The target is a DUF4440 domain-containing protein from Microbacteriaceae.

Target sequence: MWDDDADRYAVVVAAEIALLSSEVRTDADRVQALLAPDFAEIGASGRRWLRTETVVELSNEDSRAVPETADWLFNELSPGIVLVNYRLIAEGRESRRSSIWQLSDSGPVLRFHQGTVIPG

Starting nanobody, numbered sequentially along the chain: QVQLVESGGSLVQPGGSLRLSCAASGRINVIDIIGWFRQAPGKEREFVAAIFLASDYANYADSAKGRFTLSRDNTKNTVYLQMNSLKPDDTAVYYCAASLALSEFKSPEKYNYWGQGTQVTVSS

Computed backbone of the complex, before any changes:
């Protein structure tokens, strides 16, 4: 069941937003701490990125402001496995994001991320 | 090493406002979360609010929602807790704490560093 209670999923929200910030994205140790060992993502071009590729690519980014986010929805697929949807607005472009987070006592790790561009 | 110093605690009347400060120094770039806890006499420390520093995302205990607001001054490495509409039940020593991990943030045992506390008293 989809849920819009961001307070219930505060750690997931905070972790997702941390990965949107340049402070975290350009720090390979902090990025690696938030990514599952088998993490993969699909970028807007359709390219699939593996964990190591994502860490390297992010470490070379220019600084930017944290993008605006909205319309957060959560679906806990099983205990500790949370599917997240939200809308991201940056530089006049919008996309919908899907993430799968795994929660444990050692903290949240991202298993999968994909963005889909919303056509202007 | 991280050092935390709280300030701003005072005696106020019910309905009043206070702003608490938590100034961090030392190896502050390793801090993921700044949390505020409070402890009334004879009770255990209870969660009040926390801010996730990389995201500026804040979370509040039910008792604080709508009345308390977290904010930051990055130039001074300081987190503020603005407390409005104070009630006698808010009387406690308020502590700021720092966690070096992005994890469970409502439990005091998950925090690595603690300030000395600042007293807030709400009384007529």

All structures and binding outcomes here are computational estimates, and none has been measured.

## Variant 1

Problem: In which direction does N29S push the nanobody's predicted binding?

Solution: Downward. Binder N29, in CDR1, has no steady target contact, yet the serine variant cannot be placed reliably on the target. The contacts do not explain the loss.

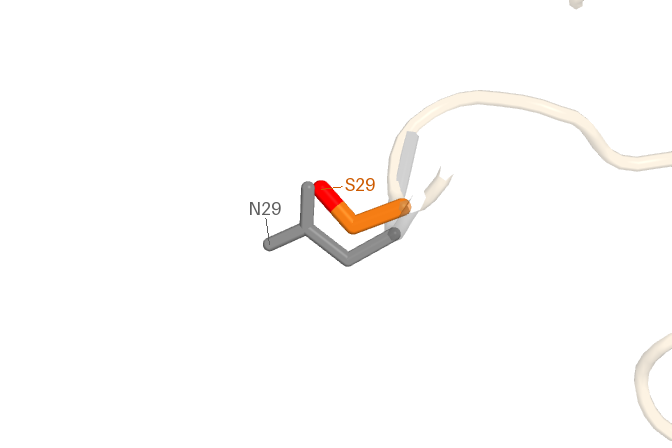
N29S, with no target residue close enough to draw; close-ups show old side chains gray, new ones orange and target residues blue. These views use one predicted model apiece and draw its polar contacts as dashes; some don't hold up in repeat predictions, and the text doesn't count them.

## Variant 2

Problem: Would you expect F105M to destabilise the binder–target complex?

Solution: Yes, the complex is likely destabilised. F105, in CDR3, rests against the target's helical A10 and V11, while methionine yields no dependable model. A flexible chain may cover these small hydrophobic residues less well than a rigid ring.

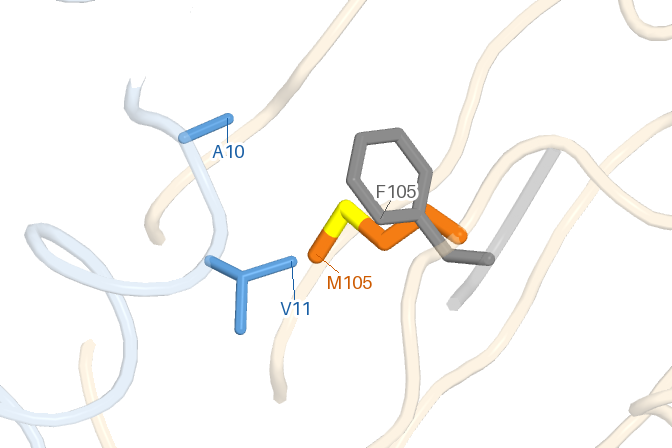
F105M, overlaid on the earlier pose, near target A10 and V11.

## Variant 3

Problem: Would S55P+N59G likely compromise the binder's hold on the target?

Solution: Yes, it is predicted to. In CDR2, S55 lies against target I17, and N59 grazes target D7 and A10. The variant's placement is uncertain. Proline restricts the backbone and glycine loosens it, so either could disturb the loop.

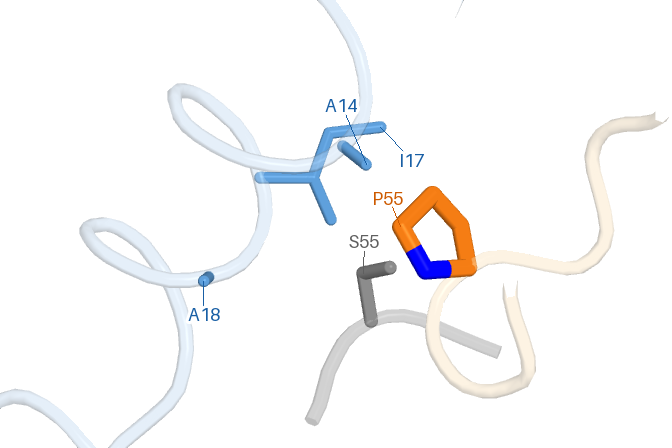
S55P near target A14, I17 and A18.

## Variant 4

Problem: Does A54E+Y57I do anything to predicted binding?

Solution: Yes, it weakens it. In CDR2, A54 meets target A18, and Y57 covers target A10, V13 and A14. No clear binding mode emerges for the variant. Either a charge beside this nonpolar surface or the loss of the ring could be responsible.

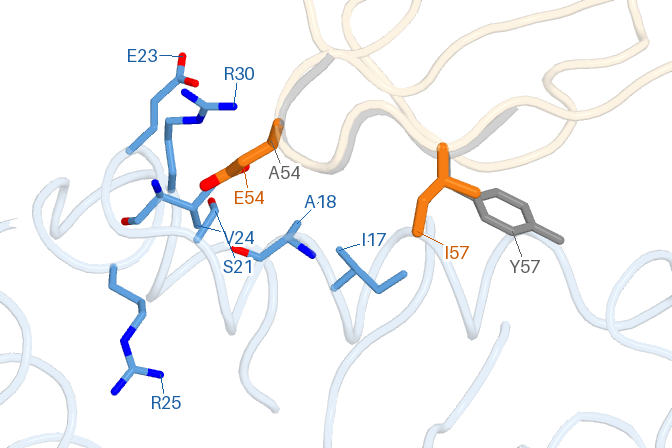
A54E+Y57I, overlaid on the earlier pose, near target I17, A18, E23 and V24.

## Variant 5

Problem: Which way does S55V push predicted binding?

Solution: Downward. Valine might seem a natural partner for target I17, which S55 touches, but the modelled complex becomes unreliable. The space may be too tight for a branched side chain.

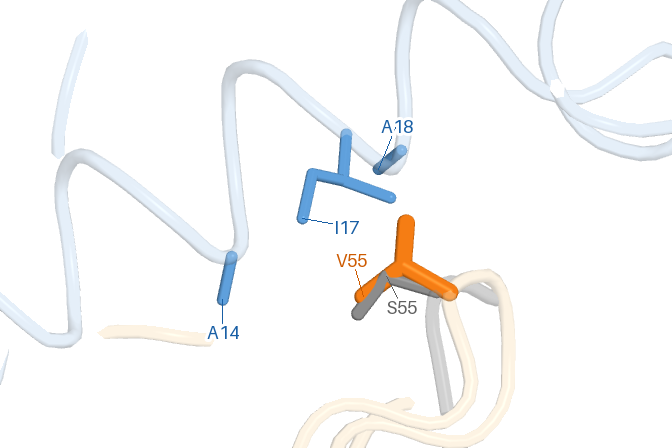
S55V, overlaid on the earlier pose, near target A14, I17 and A18.

## Variant 6

Problem: Would you expect S103D to destabilise the complex?

Solution: Yes, that is the prediction. S103, in CDR3, only brushes target V11, and aspartate leaves the binder's position unresolved. Repulsion from nearby target D105 is one possible cause.

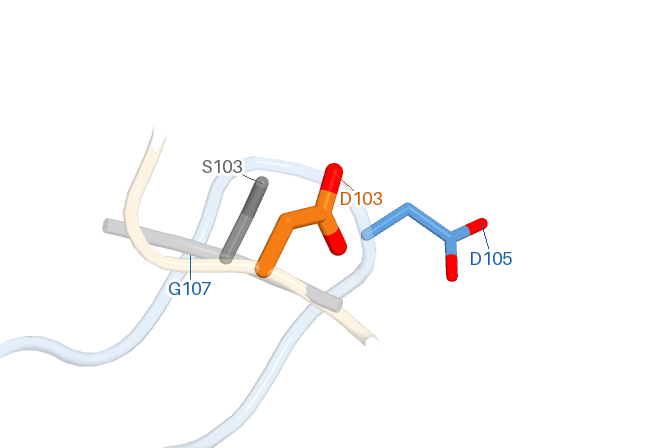
S103D near target D105 and G107.

## Variant 7

Problem: Would N59D+L102I likely compromise the binder's hold?

Solution: Yes, the hold probably loosens. N59 sits at the edge of target D7 and A10, while L102, in CDR3, contacts target A15 and P108. The variant has no trustworthy placement. Its new aspartate could repel target D7, though the pair does not separate the two effects.

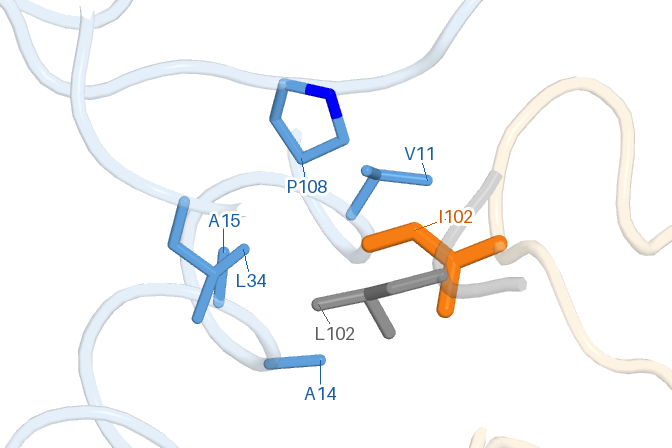
L102I, overlaid on the earlier pose, near target A14, A15 and P108.

## Variant 8

Problem: Does A54L do anything to predicted binding?

Solution: Yes, it strengthens it, and this variant becomes the current lead. Where alanine meets target A18, leucine reaches target E23 and V24, plausibly burying more nonpolar surface. Binder N59 also gains a hydrogen bond to the backbone of target D7.

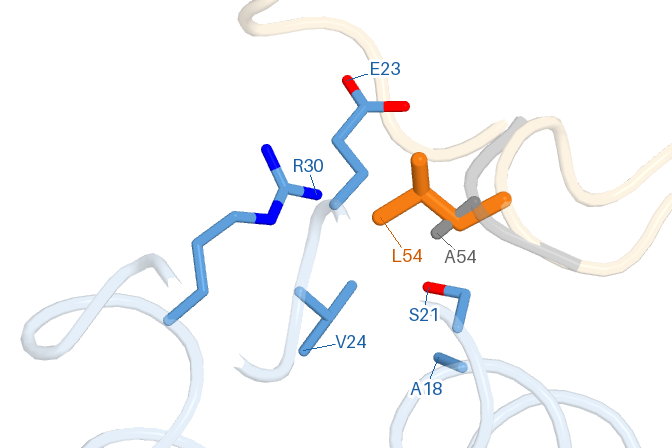
A54L near target A18, E23 and V24.

## Variant 9

Problem: In which direction does S55D push predicted binding?

Solution: Sharply downward from the current lead. Serine fits against target I17, whereas aspartate gives no credible complex. Burying a charge against a hydrophobic helix face is probably costly.

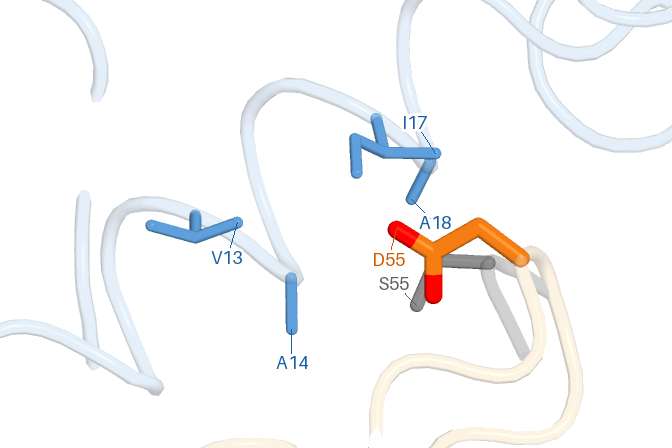
S55D, overlaid on the earlier pose, near target A14, I17 and A18.

## Variant 10

Problem: Would you expect S55A+N59Q+S107R to destabilise the complex?

Solution: No, the complex is likely stabilised, and all three substitutions join the current lead. Binder A55 keeps serine's contact with target I17 and adds target A14. Q59 retains the contact with target A10 and now both lies against and hydrogen-bonds to target D7, replacing asparagine's bond to that residue's backbone. Binder position 107, in CDR3, has no lasting contact before or after. A small nonpolar residue and a longer amide both appear to suit their sites, but neither earns sole credit.

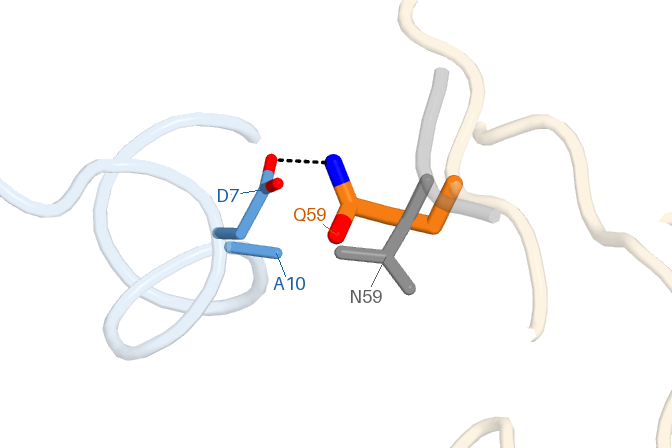
N59Q near target D7 and A10.

## Variant 11

Problem: Would A55E likely compromise the binder's hold?

Solution: Yes, and severely, by prediction. Binder A55 nestles against target A14 and I17, while glutamate leaves no convincing arrangement. Together with the aspartate and valine results, this suggests a site that tolerates neither negative charge nor bulk.

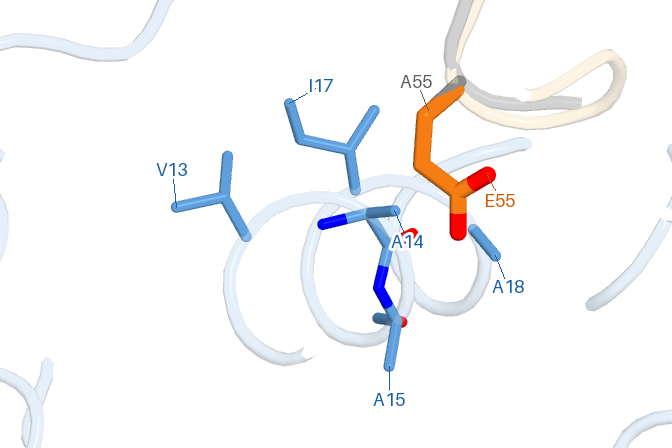
A55E, overlaid on the earlier pose, near target A14, I17 and A18.

## Variant 12

Problem: Does Y57W do anything to predicted binding?

Solution: Yes, it weakens it. In the current lead, Y57 covers target A10 and V13, and tryptophan adds target A14. The extra contact does not explain the decline, although the larger ring may fit awkwardly.

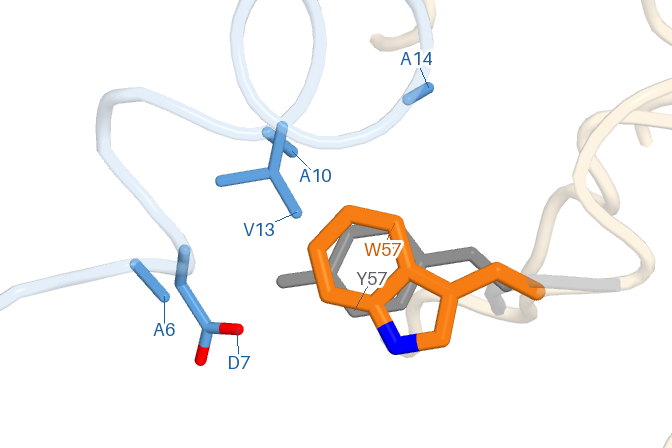
Y57W near target A10, V13 and A14.

## Variant 13

Problem: Which way does L102I alone push predicted binding?

Solution: Upward, so it enters the current lead. Leucine touches target A15 and P108, whereas isoleucine touches target A14 and A15, perhaps fitting the helix better. The gain comes despite a lost salt bridge between binder framework K65 and target D7. This casts suspicion on N59D in variant 7, although the surrounding binder has changed since then.

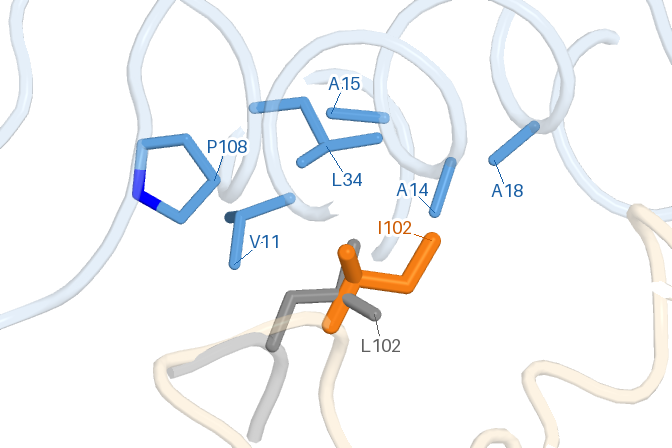
L102I near target A14, A15 and P108.

## Variant 14

Problem: Would you expect L54V to destabilise the complex?

Solution: No, the complex is likely stabilised, and V54 is carried forward. By this stage, binder L54 rests only on target A18, while valine touches both A18 and V24. A compact, branched hydrophobic residue seems to span these two well.

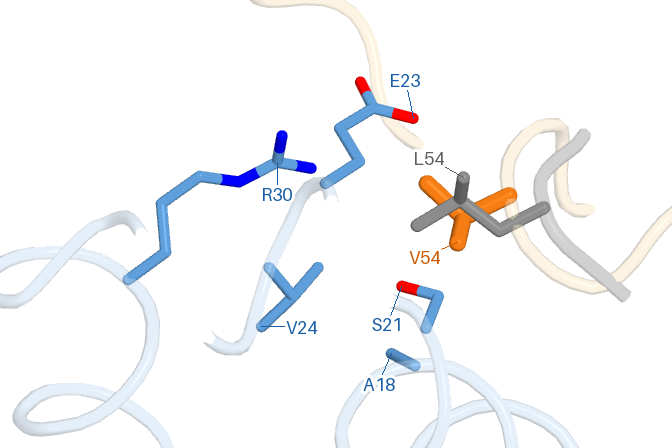
L54V near target A18 and V24.

## Variant 15

Problem: Would N29Y+F52G likely compromise the binder's hold?

Solution: Yes, the predicted hold is far weaker. N29 now skims target R30, and F52, in CDR2, covers target A10, V11 and A14. The variant cannot be positioned with confidence. Removing the ring probably leaves a central cavity, but N29Y may contribute, since N29S is also unfavorable.

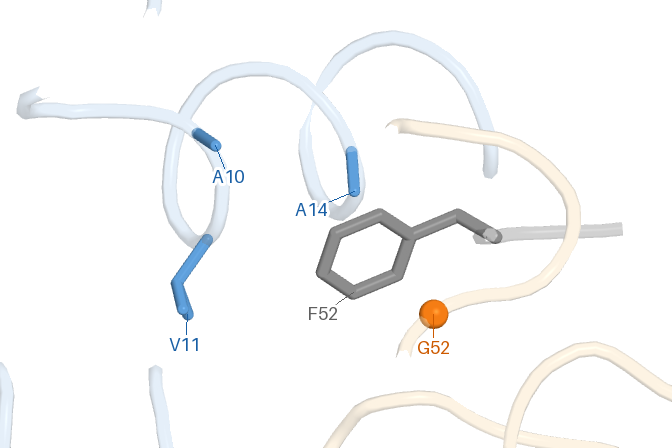
F52G near target A10, V11 and A14.

## Variant 16

Problem: Does Y57F do anything to predicted binding?

Solution: Not really, it is about neutral, and the current lead stands. Tyrosine here hydrogen-bonds to the backbone of target A6 and contacts target A10 and V13. Phenylalanine drops that bond and adds target A14, so the hydroxyl appears dispensable.

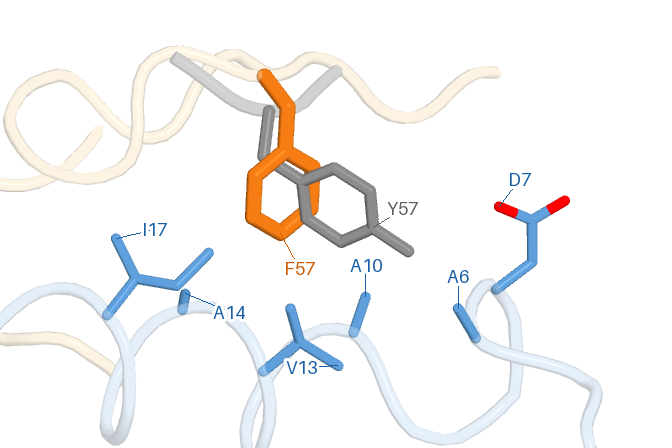
Y57F near target A6, A10, V13 and A14.

## Variant 17

Problem: In which direction does V30S+Y57L push predicted binding?

Solution: Upward, and both substitutions join the current lead. Binder L57 gives up tyrosine's bond to target A6 but covers target A10, V13 and A14, suggesting that no ring is needed. Binder position 30, in CDR1, makes no persistent contact as valine or serine, though an indirect contribution remains possible.

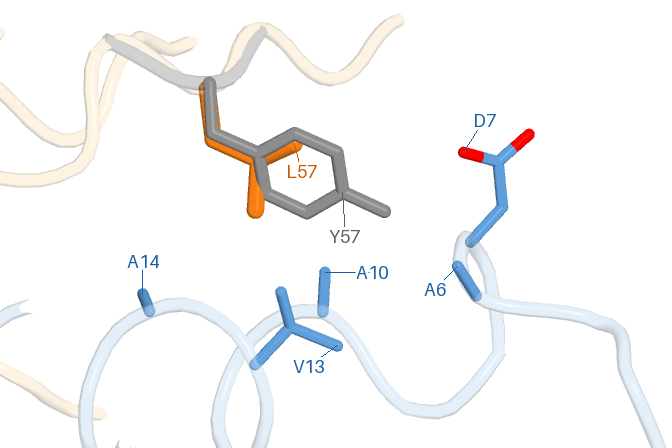
Y57L near target A6, A10, V13 and A14.

## Variant 18

Problem: Would you expect F52W to destabilise the complex?

Solution: Yes, it is likely destabilised a great deal. Tryptophan touches target A10, V11 and A14, just as phenylalanine does. However, binder I102 loses target A14, and binder F105 loses target A10 and V11. The larger ring apparently crowds CDR3 away from the helix.

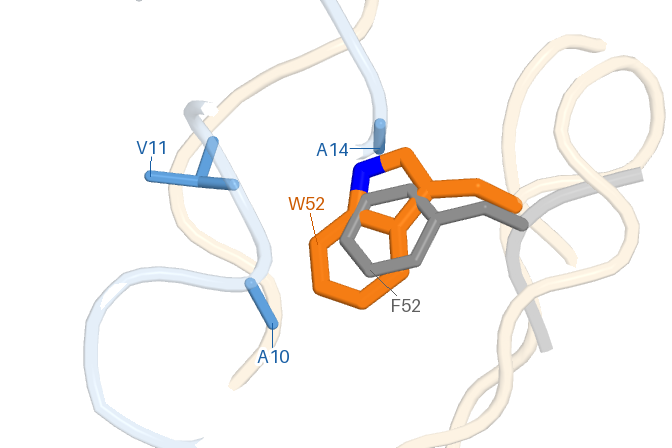
F52W near target A10, V11 and A14.

## What the predictions favor

The best design is variant 17, which carries V30S+A54V+S55A+Y57L+N59Q+L102I+S107R. It has a confidently modelled interface and is predicted to bind far better than the starting nanobody.

Final sequence: QVQLVESGGSLVQPGGSLRLSCAASGRINSIDIIGWFRQAPGKEREFVAAIFLVADLAQYADSAKGRFTLSRDNTKNTVYLQMNSLKPDDTAVYYCAASLAISEFKRPEKYNYWGQGTQVTVSS

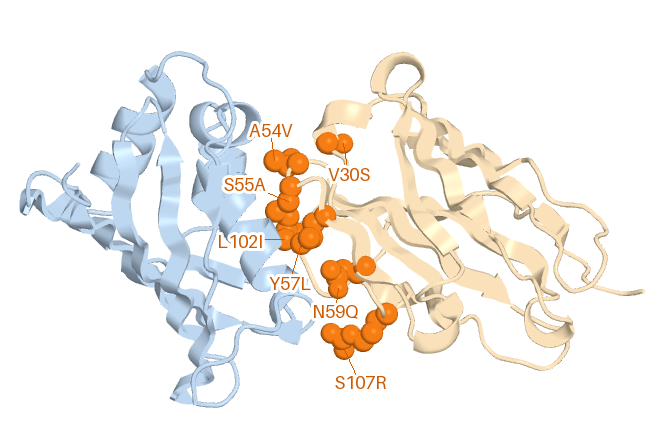
The final complex, with the target pale blue, the binder pale orange and side chains that differ from the start as orange spheres.

The predictions favor closely fitted hydrophobic side chains from CDR2 and CDR3 over target A10, V11, V13, A14, A15, I17, A18 and V24. On the binder, that means phenylalanine at 52 and 105, valine at 54, a residue as small as alanine at 55, and isoleucine at 102. Position 57 accepts tyrosine or phenylalanine, and the best design uses leucine there, tested only alongside V30S.

Polar contacts border this core. Binder D32 forms a salt bridge with target R30, and binder Q59 hydrogen-bonds to target D7. In the final model, binder R107 also forms a salt bridge with target D105, whose backbone accepts a hydrogen bond from binder K110.

The predictions disfavor acidic residues at binder positions 55 and 103, and possibly at 54 and 59, where they appear only in combinations. They also disfavor valine at 55, tryptophan at 52 or 57, methionine at 105 and serine at 29. On this target, a side chain's fit among its neighbors appears to matter more than its size or the number of residues it touches.